Nanobody edits against a DUF2147 domain-containing protein

The target is a DUF2147 domain-containing protein from Aquimarina: MKNILLIISLFVYSVATAQKSTDNFEGNWKMEEGFIVHIDKEEKIFRGTIVKKNKVILENIAFENNQWTATLIKPKDGKKVNCTLLLEGQKLKVIVKKGFVSKTLTWSKQL

The starting nanobody, numbered sequentially along the chain: EVQLVESGGGLVQAGGSLRLSCVASGIDISDLFLAWYRQPPGNERDWVATIFDDDTAYADSVKGRFTVSRDNAKNTLYLQMNSLEPEDTATYYCWDLFWLIWGQGTLVTVSS

Modelled complex:
Amino acid sequence: MKNILLIISLFVYSVATAQKSTDNFEGNWKMEEGFIVHIDKEEKIFRGTIVKKNKVILENIAFENNQWTATLIKPKDGKKVNCTLLLEGQKLKVIVKKGFVSKTLTWSKQL
Amino acid sequence: EVQLVESGGGLVQAGGSLRLSCVASGIDISDLFLAWYRQPPGNERDWVATIFDDDTAYADSVKGRFTVSRDNAKNTLYLQMNSLEPEDTATYYCWDLFWLIWGQGTLVTVSS
């Protein structure tokens, strides 16, 4: 086989920081608003609770389609809002989309 | 339709007091995660105080001077501000975590 023409197509690689399926969200995260969210892991799924009240506010933190998705939950009426989690060093960004509105919450790792 | 509307701002002399109100409509305030923020002139919004359920939290700069509370019957969040200082001059906003909504703000000016 004499003529294998390897055509190298120009790949446009994304150099943007990609989320990883190995990202670890476990720990205590301080909200800007003075409360602490504890994130723990059970079987590859993370879950976040407000520590003082032990109320779940982040549910189903899972890696899907190259991003971490989760549900932000209002405790009393169970209203659910989809969000994306992005781990950047000691910062956790919670990107919330509701219709055409997008907001980013930034939480800081507690020791 | 869910709305937050702040009121009670104004001019006050240093050492004085003001009570801000944030009236919610279209939603029950009783189980919200509610915060007061403030934006000093030419600066970013800073967190001030939070109420969630029966628990409160305060920024260090306002501890002991400001008190956040709510009246569920009036569907209203309050910020009682005492011992006001010129550094407290800002537009004050209420905010809810679950609806991701802000009010339009109320201006507080503290003169020396």
């Amino acid at each position: 086989m004499k003529n294998i023409l390897l055509i190298i197509s120009l790949f446009v690689y994304s150099v943007a920081t990609a989320q990883k399926s190995t990202d670890n969200f476990e720990g205590n995260w301080k909200m800007e608003e003075g409360f602490i969210v504890h994130i723990d892991k059970e079987e590859k799924i993370f879950r976040g609770t407000i520590v003082k009240k032990n109320k779940v506010i982040l549910e189903n933190i899972a890696f899907e389609n190259n991003q971490w998705t989760a549900t932000l939950i209002k405790p009393k009426d169970g209203k659910k809002v989809n969000c994306t989690l992005l781990l950047e060093g000691q910062k956790l960004k919670v990107i919330v989309k509701k219709g055409f509105v997008s907001k980013t919450l930034t939480w800081s790792k507690q020791l | 339709e869910v709305q937050l509307v702040e009121s009670g701002g104004g001019l006050v002399q240093a050492g004085g007091s003001l009570r801000l109100s944030c009236v919610a409509s279209g939603i029950d305030i009783s189980d919200l995660f509610l915060a007061w923020y403030r934006q000093p002139p030419g600066n970013e919004r800073d967190w001030v105080a939070t109420i969630f359920d029966d628990d409160t939290a305060y920024a260090d700069s306002v501890k002991g001077r400001f008190t956040v509370s709510r009246d569920n019957a009036k569907n209203t969040l309050y910020l009682q501000m005492n011992s006001l200082e010129p550094e407290d001059t800002a537009t004050y906003y209420c905010w809810d975590l679950f609806w991701l909504i802000w009010g339009q703000g109320t201006l507080v000016t503290v003169s020396s």

All structures and binding outcomes here are computer predictions, not measurements.

1. The candidate with D53->Y and W99->E is a predicted improvement on the starting design. In CDR2, Y53 packs against target K55 where the aspartate formed a salt bridge. In CDR3, W99 lay against target K79 and K98, whereas E99 forms salt bridges with both and with K74. An acid plausibly suits this lysine cluster, though either edit could be responsible. Both enter the working design.

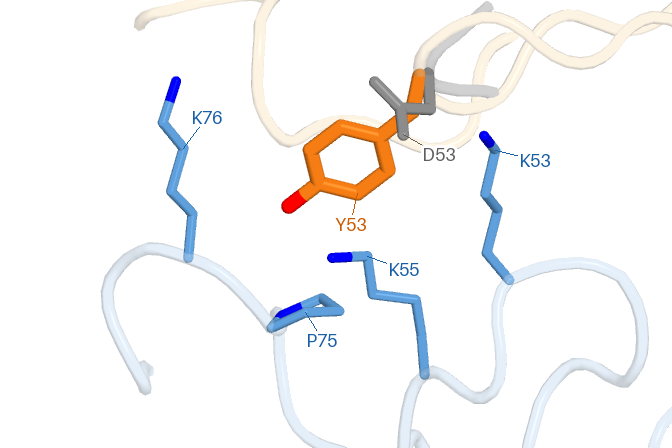
D53->Y near target K53 and K55, with the old side chain gray, the new one orange and target residues blue. Here and below, any dashes link polar atoms that lie close in one sampled model; some don't hold up in repeat predictions, and the text doesn't count them.

2. Given S30->Y, Y53->W and F98->Q, the candidate is expected to bind far more weakly than the working design. It has no reliable pose, so its contacts are unknown. The edits remove the serine that hydrogen-bonded to target K76, enlarge the ring beside K55, and replace a phenylalanine lying on I57, L72, I73, K74 and P75. Glutamine seems a poor match for that largely hydrophobic patch.

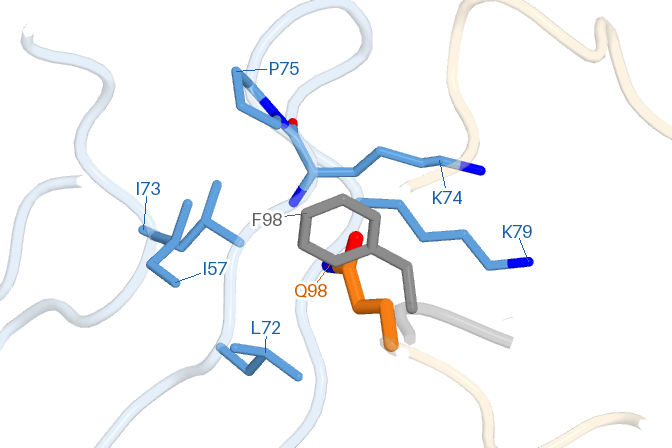
F98->Q laid onto the earlier design's pose, near target I57, L72, I73, K74 and P75.

3. Judged against the working design, L97->F with L100->T improves predicted binding. Both are in CDR3. L97 touched only target L105, while F97 also reaches M31. T100 gives up the leucine's packing on target V96 and just grazes K98 and K103. The wider hydrophobic reach of F97 may explain the gain, although CDR1 also makes new contacts with target K76. Both edits are kept.

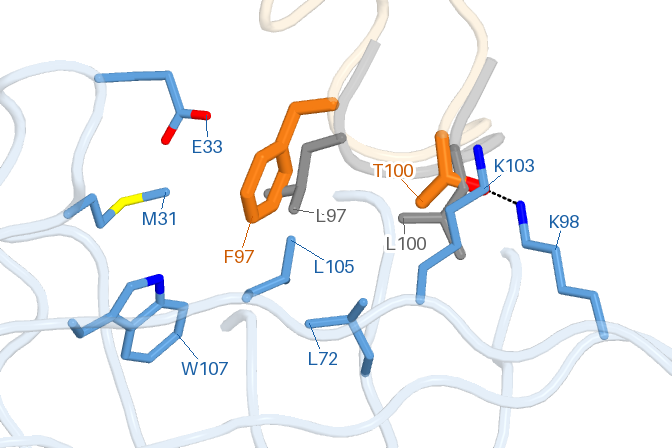
L97->F and L100->T among target M31, K98, K103 and L105.

4. Carrying D55->Q and A57->T, the binder is predicted to bind far worse than the working design. In CDR2, Q55 still touches target F35 but loses the aspartate's packing on K52 and K53 and its salt bridge to K53. T57 stays on target G34 and F35 and adds a hydrogen bond to the E33 backbone. Removing an acid beside lysines is the likelier cost.

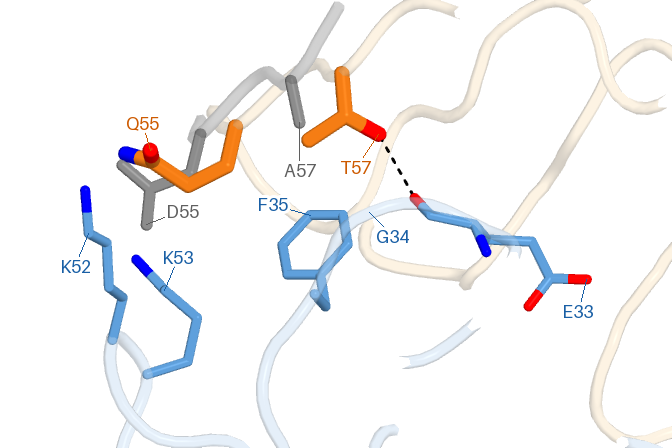
D55->Q and A57->T beside target E33, G34, F35, K52 and K53.

5. The T50->I, F52->V candidate loses much of its predicted affinity, and the model cannot place it with confidence. Binder T50 hydrogen-bonded to the backbone of target E33, which an isoleucine side chain cannot do. Binder F52 spanned target F35, I50, K53, K55 and P75, probably too broad a surface for valine. Either loss could matter.

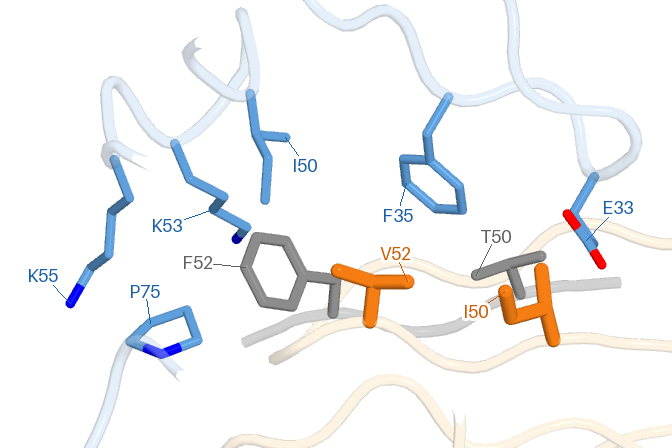
T50->I and F52->V with target E33, F35, I50, K53 and K55.

6. With I29->T, T50->S and Y53->P, the prediction is a large step back from the working design. Position 29 loses a marginal contact with target K76, and binder D28 and S30 lose bonds to that lysine. S50 preserves the threonine's contacts. P53 still touches target K55 but no longer K53. A shifted CDR1 or a proline-constrained CDR2 could be responsible.

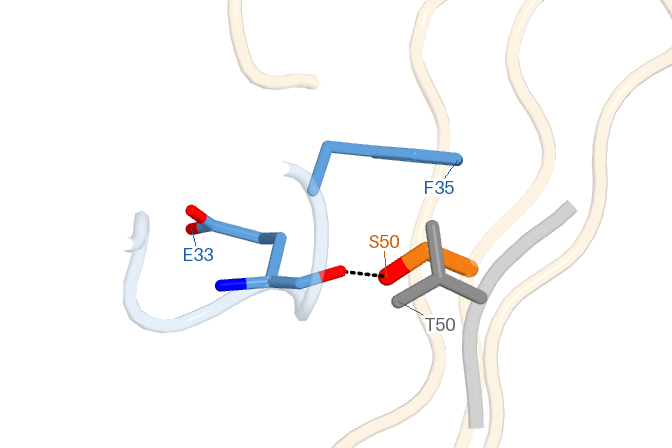
T50->S against target E33 and F35.

7. Given L32->G, F33->L and A57->L, the candidate is expected to bind better than the working design. G32 gives up packing on target K76, while binder D28 switches from K76 to K74 and D31 gains a salt bridge to K74. Glycine may let CDR1 settle differently. L33 keeps target M31, E33 and F35 but loses I50, and L57 offers G34 and F35 more hydrophobic surface than alanine. All three edits are carried forward, their separate effects unresolved.

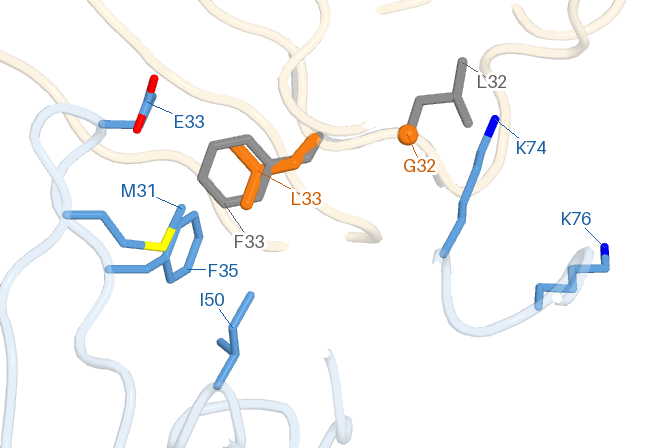
L32->G and F33->L near target M31, E33, F35, I50, K74 and K76.

8. Relative to the working design, G32->L with F97->V greatly weakens predicted binding. The restored leucine returns to target K76, and binder D28 and D31 lose their hold on K74. In the working design F97 covers target M31, I57, L72, L105 and W107, but V97 reaches only L105 and E33. Uncovering that hydrophobic patch probably compounds the change in CDR1.

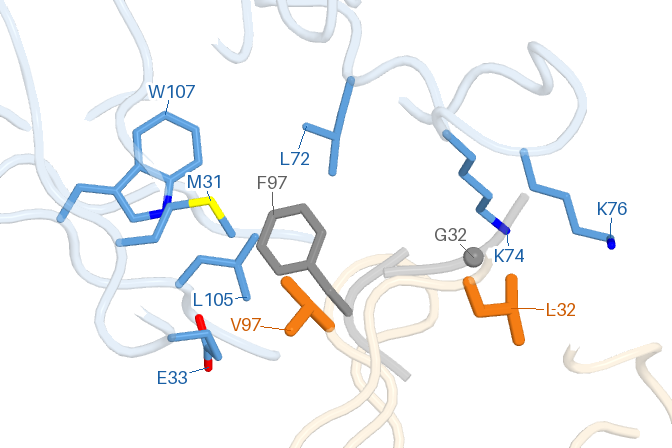
G32->L and F97->V with target M31, L72, K74, K76, L105 and W107.

9. Carrying L57->Y and E99->R, the binder is modelled as binding much worse than the working design. Y57 keeps the packing on target G34 and F35 and adds a hydrogen bond to K52. R99 trades the salt bridge to target K79 for one to D77, but puts positive charge close to K74 and K79. That repulsion is the more evident liability.

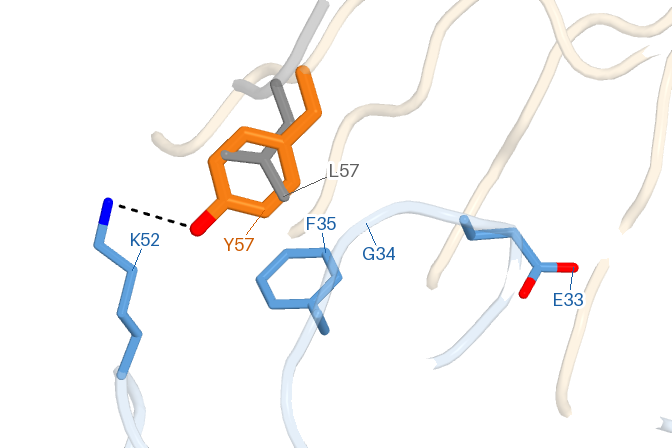
L57->Y beside target G34, F35 and K52.

10. The S30->Y, D31->N candidate keeps roughly the same predicted affinity. Tyrosine, like serine, only brushes target K76. D31 formed a salt bridge with target K74 but sat near the like-charged D77. N31 hydrogen-bonds to both and to the P75 backbone, so lost attraction may be offset by relieved repulsion. The working design stays as it is.

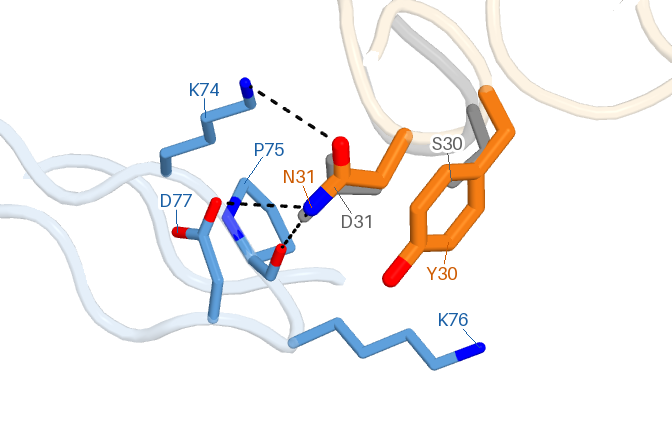
S30->Y and D31->N near target K74, P75, K76 and D77.

11. F97->W with T100->Q is a predicted regression from the working design. W97 touches the same hydrophobic target residues as phenylalanine. Q100 keeps the backbone hydrogen bond to target K103 and packs on L105 instead of V96, which T100 contacts in the working design. Such similar contacts do not clearly explain the decline.

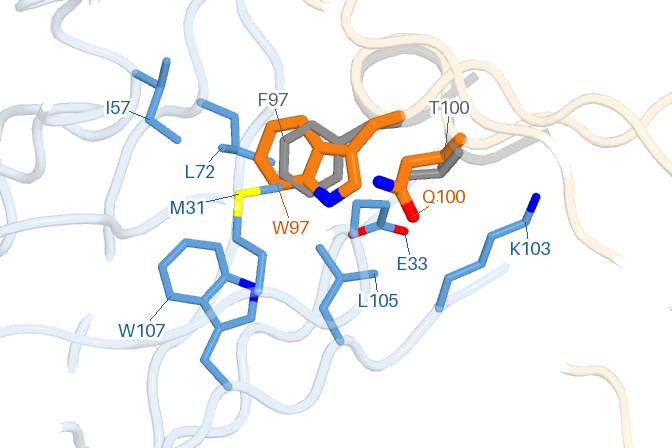
F97->W and T100->Q among target M31, I57, L72, K103, L105 and W107.

12. Given L33->Y and L57->V, the candidate is expected to fall far short of the working design. Y33 keeps the leucine's contacts and adds target I50, and V57 remains on G34 and F35. However, binder D28 and D31 lose their contacts with target K74, with D31 bridging to K76 instead. The larger ring may displace CDR1, though the smaller valine could also contribute.

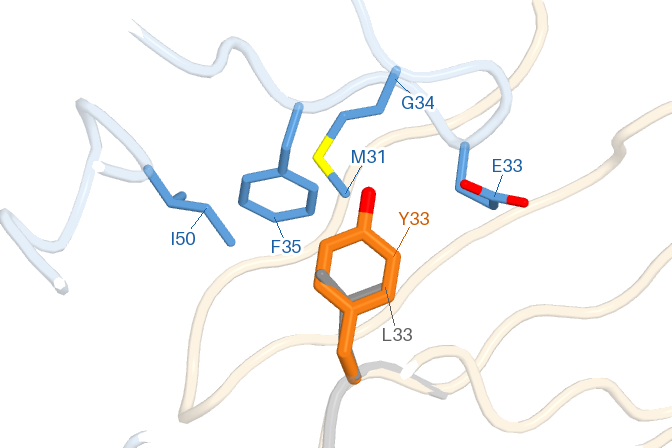
L33->Y against target M31, E33, F35 and I50.

13. Judged against the working design, D31->N, D55->F and W95->H sharply diminish predicted binding. No trustworthy pose emerges. N31 was tolerated in candidate 10, which directs suspicion to the other edits. F55 cannot form the salt bridge to target K53, also lost in candidate 4, and H95 replaces a CDR3 tryptophan that packed against and hydrogen-bonded to target E33.

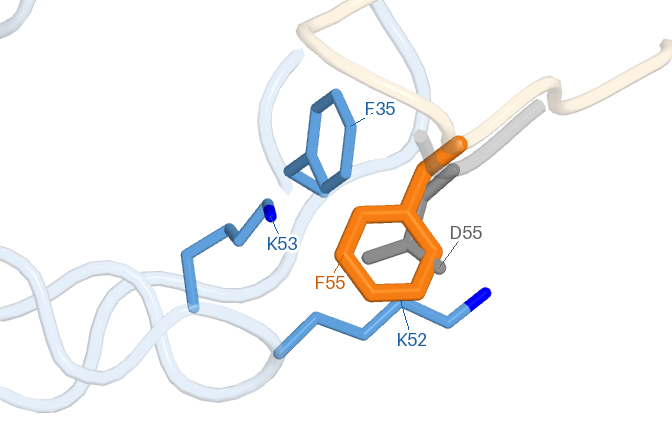
D55->F near target F35, K52 and K53.

14. Carrying D31->Y, T50->N and F52->Q, the binder is predicted to bind far worse than the working design. Its placement is again uncertain. The edits remove the acid paired with target K74, alter the side chain bonded to the E33 backbone, and put a polar amide where a ring covered F35 and I50. As in candidate 5, binder positions 50 and 52 change together and cannot be judged separately.

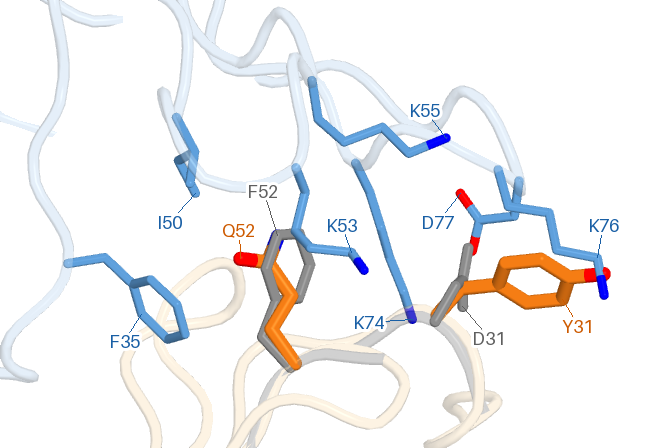
D31->Y and F52->Q laid onto the earlier design's pose, near target F35, I50, K74 and K76.

15. The F52->Y, Y53->R, E99->D candidate suffers a large loss of predicted affinity. Y52 keeps target F35, I50 and K53 but loses K55, and R53 brings positive charge beside K55, where tyrosine had packed. D99 retains the salt bridge to target K79 and adds one to K74, while binder D31 loses its own to K74. Repulsion at position 53 is plausible, but the shorter acid may also have a cost.

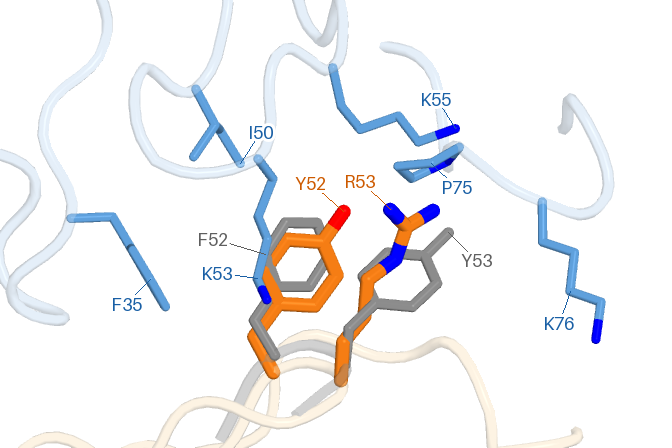
F52->Y and Y53->R beside target F35, I50, K53 and K55.

16. With D31->N, T50->I and Y53->H, the prediction falls far below the working design, and the pose is too uncertain to read. Histidine offers a smaller ring where tyrosine lay on target K53 and K55. Isoleucine again removes the hydroxyl bonded to the target E33 backbone. Since N31 was tolerated earlier, the T50->I edit shared with candidate 5 is a reasonable suspect.

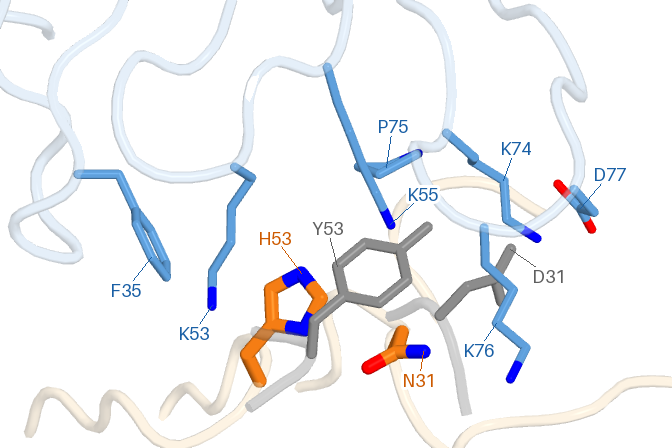
D31->N and Y53->H with target K53, K55, K74, K76 and D77.

17. Given D31->Y and F98->Q, the candidate is expected to bind much more weakly than the working design. Y31 makes no lasting contact, forfeiting the aspartate's interactions with target K74 and K76. Q98 leaves target I57, L72, I73 and P75 for polar contacts around K74 and D77. These apparently cannot replace the lost packing and salt bridge.

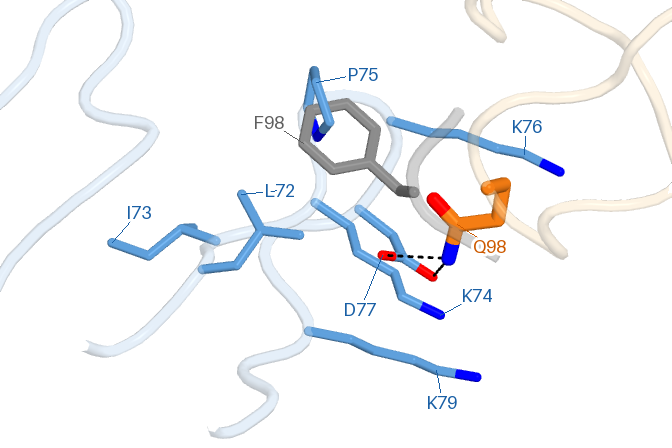
F98->Q near target L72, I73, K74, P75 and D77.

The best design is candidate 7, which carries L32->G, F33->L, D53->Y, A57->L, L97->F, W99->E and L100->T. It has a confidently modelled interface and is predicted to bind far better than the start.

Its sequence is: EVQLVESGGGLVQAGGSLRLSCVASGIDISDGLLAWYRQPPGNERDWVATIFYDDTLYADSVKGRFTVSRDNAKNTLYLQMNSLEPEDTATYYCWDFFETIWGQGTLVTVSS

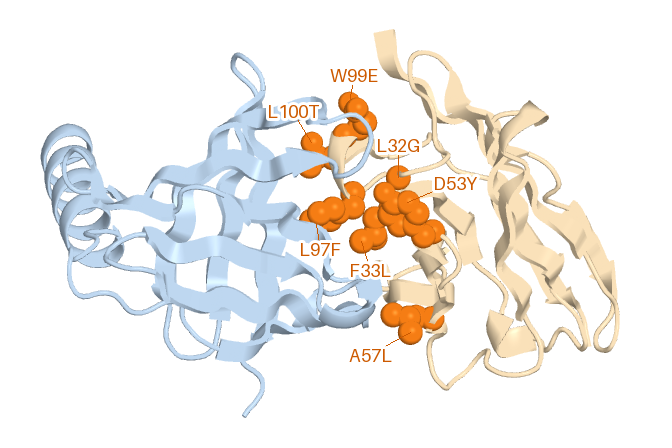
The final complex, with the target pale blue, the binder pale orange and side chains that differ from the start as orange spheres.

The predictions favor a binder that covers this target's hydrophobic patches and meets the surrounding lysines with acids or flat rings, although every edit was tested alongside others. In CDR3, they favor phenylalanine at 97 and 98 over target M31, I57, L72, I73, L105 and W107, glutamate at 99 by K79, and threonine at 100 by V96 and K103. Around target E33, G34 and F35, they favor binder L33, F52 and L57 for packing and a hydroxyl at 50 for the backbone bond, with W95 and framework Y37 and W47 retained.

Near target K53 and K55, the preferred binder residues are Y53, D54 and D55. In CDR1, glycine at 32 accompanies the favored contacts with target K74, and position 31 takes aspartate or, apparently, asparagine. The predictions argue against arginine at 53 or 99, smaller or polar replacements for the phenylalanines at 52, 97 and 98, tyrosine at 31 or 33, and losing the hydroxyl at 50 or the acid at 55.